The site to be bound here poses a mixed chemical problem: its β-strands expose aromatic and aliphatic side chains among charged and polar ones, with a helix alongside. An antibody has to cover the greasy patches without stranding a charge or a hydrogen-bonding group. The target is a DUF1795 domain-containing protein from an Anaerolineaceae bacterium.

Target sequence: MDMEYQLTTRWKIDLPDGFQHRKEGAHGVFWTSGLTMITTVFNYESDKERQVLLENLRDKALTEGYKTIEDADEDEFLQRFGYLQTDEIQLGHTRLVLHAFTLAPQSCLQTSFYADRPEDFDAGLRAWKSAAYLPVD

Starting antibody Fv: VH: QVQLVQSGAEVKKPGSSVKVSCKSSGGKFKDYAFSWVRQAPGQGLDWMGGIQPKLRLSAYAQKFQGRVTISADIFSNTAYMELNSLTSEDTAVYFCARHSSGSSKEYKEVWGQGTTVTVSS VL: QSALTQPPAVSGTPGQRVTISCSGSDSNFGLLYINWYQQFPGTAPKLLIYSNNKRPSVVPDRFSGSKSGTSASLAISGLQSEDEAEYYCAATYHLPWIWVFGGGTQLTVL

Computed backbone of the complex, before any changes:
């Protein structure tokens, strides 16, 4: 049903069947009718920098007045932060936008979703929560 | 009167590394983002990566992932690009560019003068 | 390989209007912000157009940009001999410091 995509050697994510994809510079681009996911991988030197990033994302969302979604795995290996916006730029119509971050101790995956309809947005939420990081041992 | 000044030309041997600096003056360094773009002789522009110091985020084009490190020193207002494991294919002019990202109403973009890196045996 | 396709060369005569195209491969082109750059040999690129159709105040108004469907265009009206240069499109999504460049177009003024 869902297809697993290996985004990098360390990041993977599940998407529904039927997504097309390509790479574009530092971005992965994944899309189907009504939903586009743009991926970006960031690396940092330590878990301390993860907490700085998370605090900066919270501050951005607060300053801009965006609604947020935040959770973490039970062991807090992965922390998740997302903020919502309405994107009226470029296309002349309003879309649901989720800038979603999955933060591991040494790396962050940003998955930005552009959804035409609420059900497309729900698919984006499920994809975000499926993101996984393979730790180095 | 905004200016980006890059370090001088370098001649390197294969297998070594190079670190190019880009000193920014004018404005608040943390409010910008910085990109590194290279151009091999007779070739097009090739985006290598960039950094947003305020969010402590860096990203790299897939082709350079693992060989390039981009960093910023807010104390000296300087962005850096380090490229490792050089080959003759890395011979190019390396540019830094500065972006007024964020909430600015007017987008401004400044380019450094370029740094020639020659890799030869 | 660039996802942005430009013709390798175009030409025109002084006083004419020329256009340079920049094409994407799919409908996600609609999410892109397109910049245009002019580059003379031995110099850094110069920003001509940003965010598809916006022009910095220092750039003459005979340069204009547009975007429609899966394509963007740079138009140069009143062509001058000093416009002979290489022209690049570049694209960003939501992070303006993460770019992809087109392959470039050499403009020759005859």
């Amino acid at each position: 049903m869902d297809m697993e995509y290996q985004l990098t050697t360390r990041w993977k994510i599940d998407l529904p069947d039927g997504f097309q994809h390509r790479k574009e510079g530092a971005h992965g681009v994944f899309w189907t009718s009504g939903l586009t996911m743009i991926t970006t991988v960031f690396n940092y030197e330590s878990d301390k920098e993860r907490q700085v990033l998370l605090e900066n994302l919270r501050d951005k969302a607060l300053t801009e007045g965006y609604k947020t979604i935040e959770d973490a795995d039970e062991d807090e290996f992965l922390q998740r932060f997302g903020y919502l916006q309405t994107d009226e730029i470029q296309l002349g119509h309003t879309r649901l936008v989720l800038h979603a971050f999955t933060l591991a101790p040494q790396s962050c995956l940003q998955t930005s979703f552009y959804a035409d309809r609420p059900e497309d947005f729900d698919a984006g939420l499920r994809a975000w929560k499926s993101a996984a990081y393979l730790p180095v041992d | 009167q905004v200016q980006l000044v890059q370090s001088g030309a370098e001649v390197k041997k294969p297998g070594s590394s190079v670190k190019v600096s880009c000193k920014s003056s004018g404005g608040k360094f943390k409010d910008y983002a910085f990109s590194w773009v290279r151009q091999a002789p007779g070739q097009g522009l090739d985006w290598m990566g960039g950094i947003q110091p305020k969010l402590r985020l860096s990203a790299y084009a897939q082709k350079f992932q693992g060989r390039v490190t981009i960093s910023a020193d807010i104390f000296s207002n300087t962005a850096y690009m380090e490229l490792n494991s050089l080959t003759s294919e890395d011979t190019a002019v390396y540019f830094c560019a500065r972006h007024s990202s964020g909430s600015s109403k007017e987008y401004k973009e400044v380019w450094g003068q370029g740094t020639t890196v020659t890799v030869s045996s | 390989q660039s996802a942005l396709t430009q013709p390798p060369a175009v030409s025109g005569t002084p006083g004419q209007r020329v256009t340079i195209s920049c094409s994407g491969s799919d409908s996600n082109f609609g999410l892109l912000y397109i910049n245009w750059y002019q580059q003379f040999p031995g110099t850094a690129p110069k920003l001509l157009i940003y965010s598809n159709n916006k022009r910095p105040s220092v750039v003459p108004d005979r340069f204009s940009g547009s975007k429609s469907g899966t394509s963007a265009s740079l138009a140069i009206s009143g062509l001058q001999s000093e416009d002979e240069a290489e022209y690049y499109c570049a694209a960003t999504y939501h992070l303006p410091w993460i770019w992809v460049f087109g392959g470039g177009t050499q403009l020759t003024v005859l």

All structures and binding effects here come from computation, not measurement. H: and L: mark the antibody's heavy and light chains, each numbered sequentially, and unprefixed residues belong to the target. Each mutant is made from and compared with the parent sequence, the best design so far.

## Mutant 1: H:L57->P and L:L31->S

H:L57 in CDR-H2 lies against F42 and L53, while L:L31 in CDR-L1 touches T36, R95 and Y114. With proline and serine in their places, the antibody is predicted to bind far worse. No reliable complex emerges. Proline may distort its loop and serine offers little nonpolar surface, but either could be responsible.

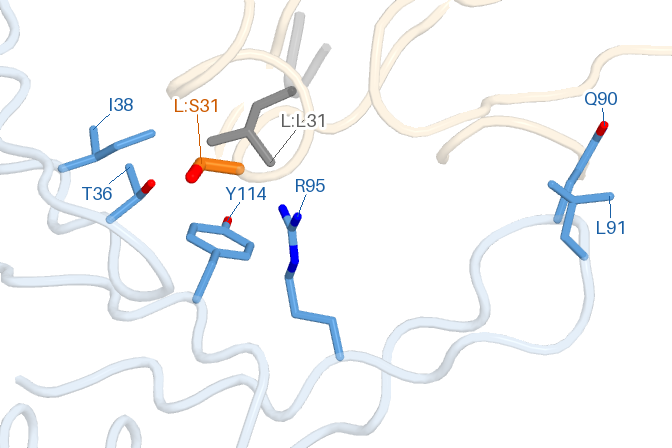
L:L31->S near T36, R95 and Y114, with the old side chain gray, the new one orange and target residues blue. Dashes in these pictures mark polar contacts in a single prediction; a bond that most other predictions lack is treated as absent in the text.

## Mutant 2: L:H94->D

This CDR-L3 histidine contacts I38 and H99 and hydrogen-bonds to Q110 and S112. Aspartate is expected to hurt badly. It engages only H99, and the antibody shifts, losing contacts with F42 and V29 elsewhere. A partly buried carboxylate probably costs too much to desolvate.

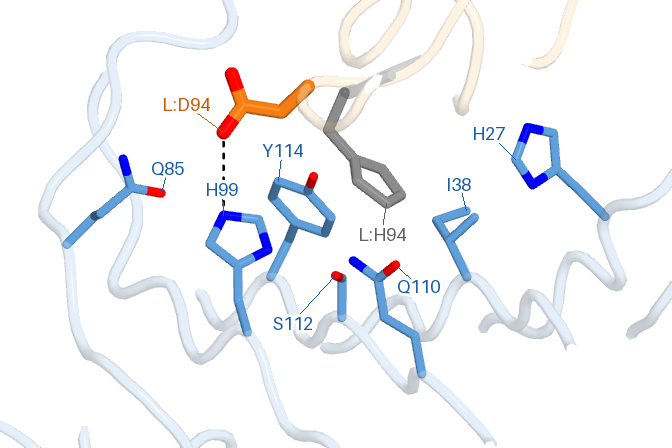
L:H94->D with I38, H99, Q110 and S112.

## Mutant 3: L:I98->V

L:I98, also in CDR-L3, rests on H27. Trimming it to valine is predicted to make no real difference. Valine still reaches H27, and L:L95 picks up T40 and F42, so the extra carbon seems dispensable.

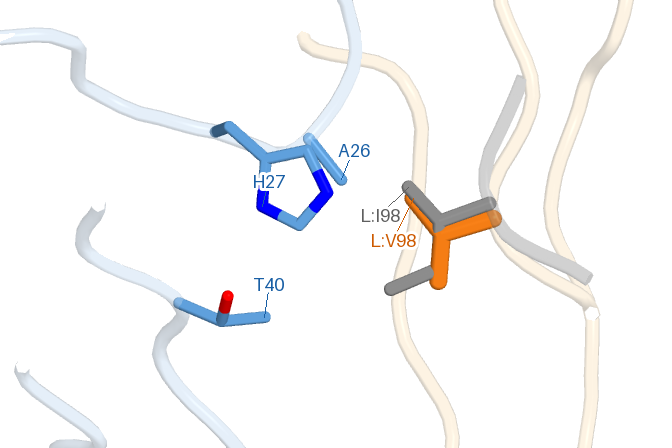
L:I98->V beside A26, H27 and T40.

## Mutant 4: H:L55->V and L:L31->Y

H:L55 in CDR-H2 touches N56 on the helix, and L:L31 covers T36, R95 and Y114. By the model, this mutant is about as likely to bind as the parent sequence. Valine moves to V52 and L53, while tyrosine keeps the leucine's partners and adds a hydrogen bond to R95. There appears to be room for a ring here.

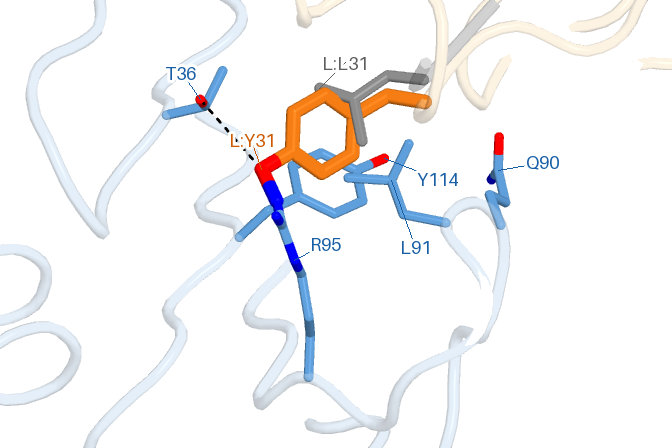
L:L31->Y among T36, R95 and Y114.

## Mutant 5: H:L57->E and H:S58->K

H:L57 sits against F42 and L53, and its neighbor H:S58 only grazes V41, F42 and N43. The charged pair is predicted to be severely damaging. The complex can no longer be placed with confidence. Glutamate on a hydrophobic patch is a plausible cause, though lysine may contribute.

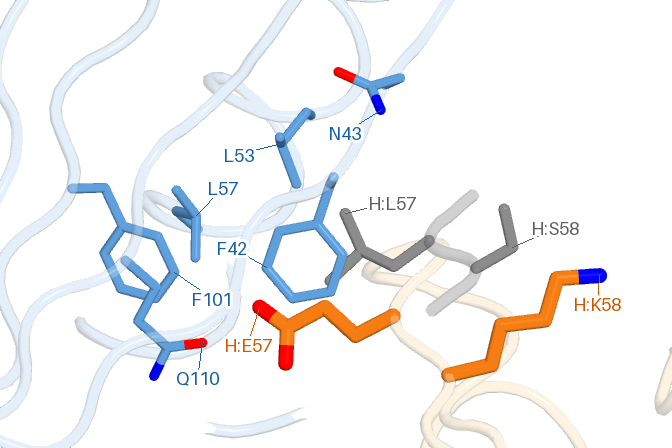
H:L57->E and H:S58->K near F42, N43 and L53.

## Mutant 6: L:N28->T

L:N28 in CDR-L1 lies over V29 and W31 and hydrogen-bonds to T36. The threonine mutant is predicted to bind better and becomes the parent sequence. It keeps V29 and W31 but now hydrogen-bonds to R22. Threonine probably suits this mixed spot by offering a methyl for the nonpolar surface and a hydroxyl for the arginine.

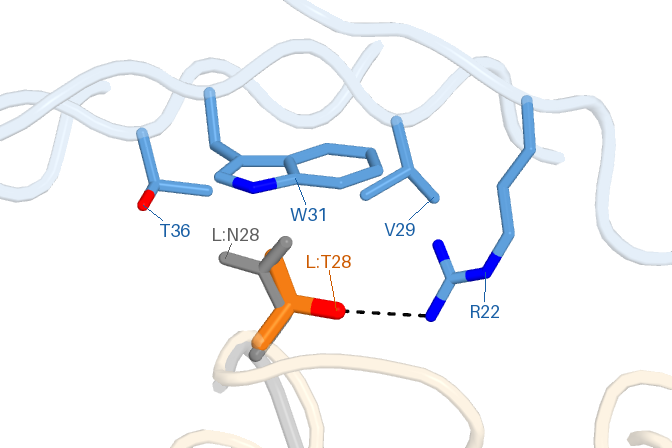
L:N28->T with R22, V29, W31 and T36.

## Mutant 7: L:Y33->W and L:Y93->F

L:Y33 in CDR-L1 just brushes Q90. L:Y93 in CDR-L3 contacts H27, V29 and I38 and hydrogen-bonds to R22 and E24. Both mutations together are predicted to be tolerated, without gain. Tryptophan only skims D87, while phenylalanine loses the hydrogen bonds but retains H27, V29 and I38. The ring may therefore matter more than its hydroxyl.

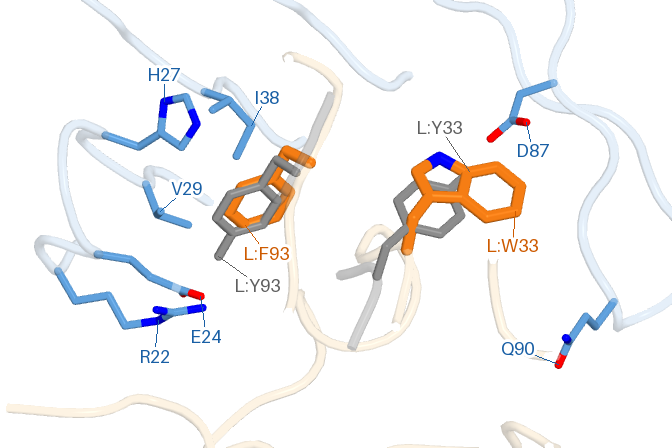
L:Y93->F and L:Y33->W with R22, E24, H27, V29, I38 and D87.

## Mutant 8: H:R56->K and H:S58->T

In CDR-H2, H:R56 forms a salt bridge with E49, and H:S58 makes only glancing contact around N43. The pair is expected to help, and both mutations enter the parent sequence. Lysine pairs with E45 instead, and the backbone of H:T58 hydrogen-bonds to that of N43. Threonine favors extended conformations and may set the loop against the strand, though the two mutations cannot be credited separately.

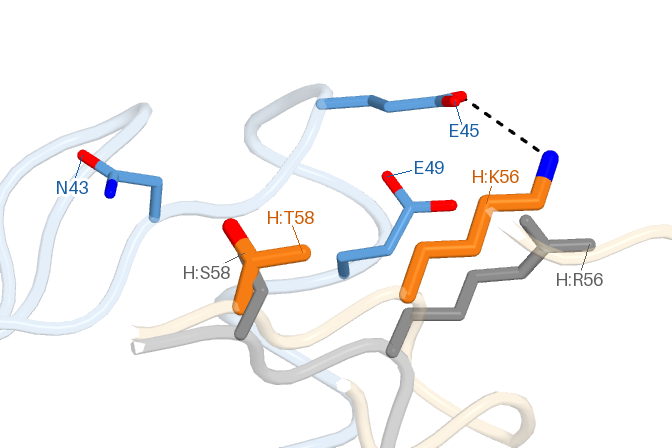
H:R56->K and H:S58->T beside N43, E45 and E49.

## Mutant 9: H:L57->F

In the current parent sequence, H:L57 touches F42 and Y44. Phenylalanine makes the antibody much less likely to bind, by the model. The ring keeps both partners and reaches L53, but the H:T58 backbone bond disappears, as does the contact of H:A59 with F42. The larger side chain probably levers the loop away.

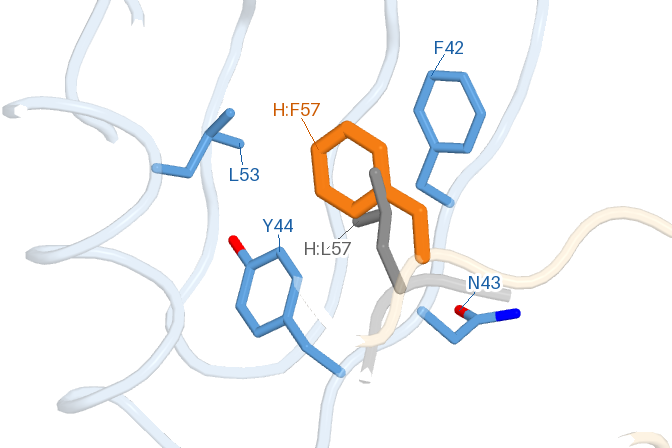
L57->F on the heavy chain, among F42, N43, Y44 and L53.

## Mutant 10: L:H94->S

L:H94 now contacts I38 and H99 and hydrogen-bonds to Q110 and Y114. Predicted binding is essentially unchanged with serine. Yet serine makes no persistent contact, so the histidine's interactions seem worth little on balance. That suggests aspartate's trouble was its charge.

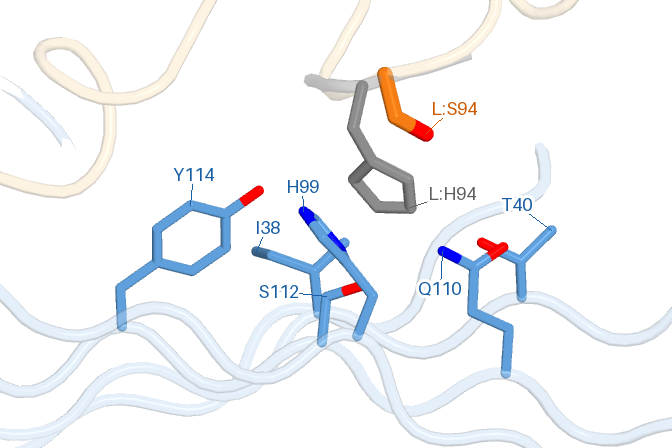
L:H94->S near I38, H99, Q110 and Y114.

## Mutant 11: L:D26->E and L:L31->R

L:D26 in CDR-L1 pairs with R22 and leans on W31, while L:L31 touches T36 and Y114. This combination is predicted to bind far worse. Glutamate has no lasting partner, and arginine keeps the leucine's contacts but puts positive charge close to R95. The lost salt bridge, the repulsion or both could explain the drop.

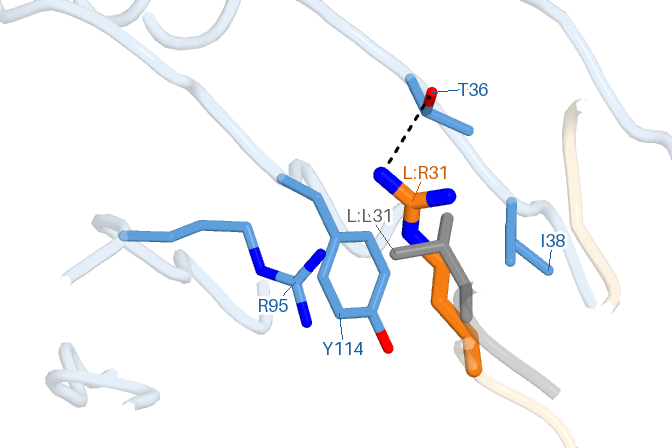
L:L31->R with T36, R95 and Y114.

## Mutant 12: H:L55->H and H:A59->T

These CDR-H2 residues meet different surfaces, H:L55 at V52 and L53, and H:A59 at F42. The mutations are expected neither to help nor to hurt. Histidine adds N56, and threonine keeps F42 while hydrogen-bonding to the V41 backbone. The new contacts may only repay the cost of desolvating polar groups.

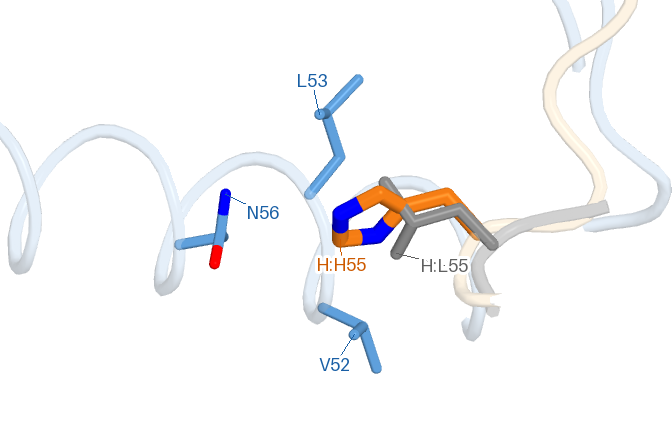
H:L55->H against V52, L53 and N56.

## Mutant 13: L:G30->Y

L:G30 in CDR-L1 scarcely reaches Q90. Tyrosine is predicted to be tolerated but no better. It lies against Q90 and R95 and hydrogen-bonds to the latter, echoing L:L31->Y, where a bond to R95 also came without improvement.

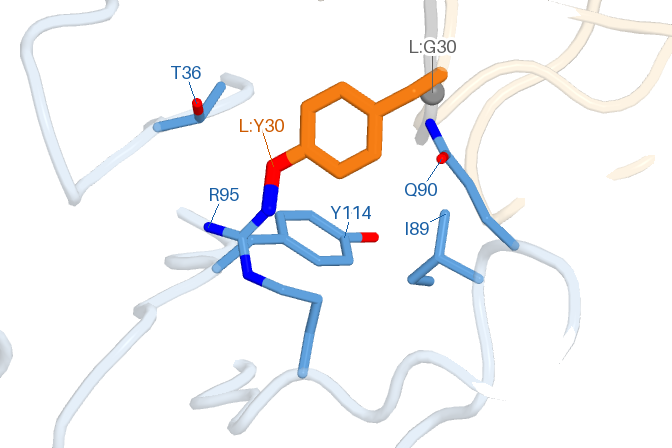
L:G30->Y beside Q90 and R95.

## Mutant 14: L:L31->V and L:N52->H

L:L31 rests on T36 and Y114, whereas L:N52 in CDR-L2 has no consistent partner. The model makes this mutant less likely to bind. Valine adds I38 and R95, and the new histidine stays out of contact. Elsewhere, L:Y93 loses its hydrogen bond to R22 and L:H94 its bond to Y114, but mutants 7 and 10 tolerated such losses, so the contacts leave the result unexplained.

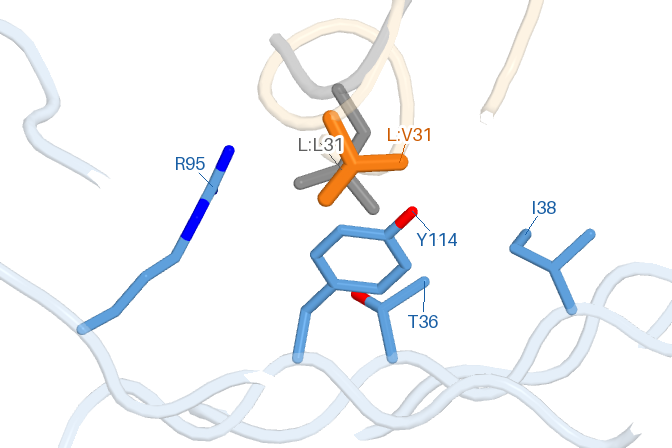
L:L31->V among T36, I38, R95 and Y114.

## Mutant 15: H:G102->T and L:L95->N

H:G102 in CDR-H3 makes no regular contact, and L:L95 in CDR-L3 lies on T40 and F42. The pair is predicted to be advantageous and is kept. Asparagine exchanges that packing for a hydrogen bond to Q110, while H:T102 remains off the target and CDR-H2 resettles against the helix. Amide pairing may help, as may a stiffer CDR-H3, but neither mutation is tested alone.

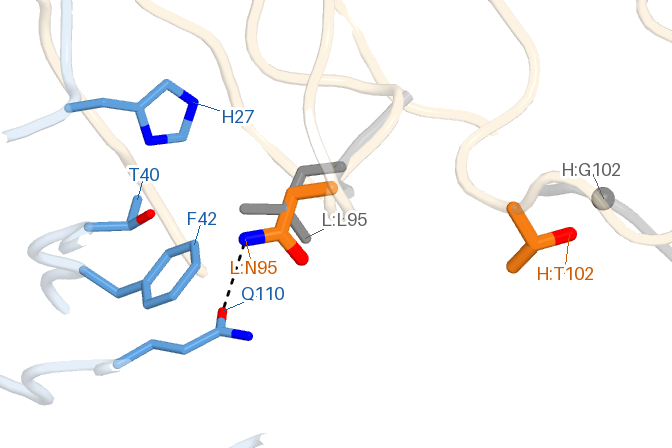
L:L95->N and H:G102->T, with T40, F42 and Q110.

## What the target wants

That mutant is the best design overall, combining L:N28->T, H:R56->K, H:S58->T, H:G102->T and L:L95->N. It is predicted to bind far better than the starting antibody, with a confidently modelled interface.

Final sequence: VH: QVQLVQSGAEVKKPGSSVKVSCKSSGGKFKDYAFSWVRQAPGQGLDWMGGIQPKLKLTAYAQKFQGRVTISADIFSNTAYMELNSLTSEDTAVYFCARHSSTSSKEYKEVWGQGTTVTVSS VL: QSALTQPPAVSGTPGQRVTISCSGSDSTFGLLYINWYQQFPGTAPKLLIYSNNKRPSVVPDRFSGSKSGTSASLAISGLQSEDEAEYYCAATYHNPWIWVFGGGTQLTVL

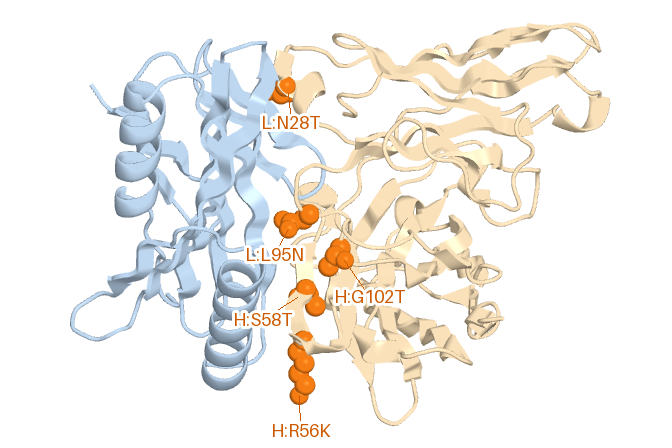
The final complex, with the target pale blue, the antibody pale orange and side chains that differ from the start as orange spheres.

CDR-H2, CDR-L1 and CDR-L3 carry most of the interface. In CDR-H2, the predictions favor leucine at H:57 against F42 and L53, flanked by lysine at H:56 for E45 and threonine at H:58, whose backbone pairs with N43. On the light chain, they favor aspartate at L:26 and threonine at L:28 around R22 and W31, and leucine or tyrosine at L:31. An aromatic ring suits L:93, over H27, V29 and I38. Asparagine at L:95 facing Q110 is favored at least in company with H:T102, while L:94 accepts neutral histidine or serine.

The predictions argue most directly against phenylalanine at H:57 and aspartate at L:94. Paired mutations also caution against proline or charge at H:57, lengthening L:D26, and shrinking L:31 or placing a cation there beside R95. Extra contacts at R95 or the helix do not by themselves bring better predicted binding.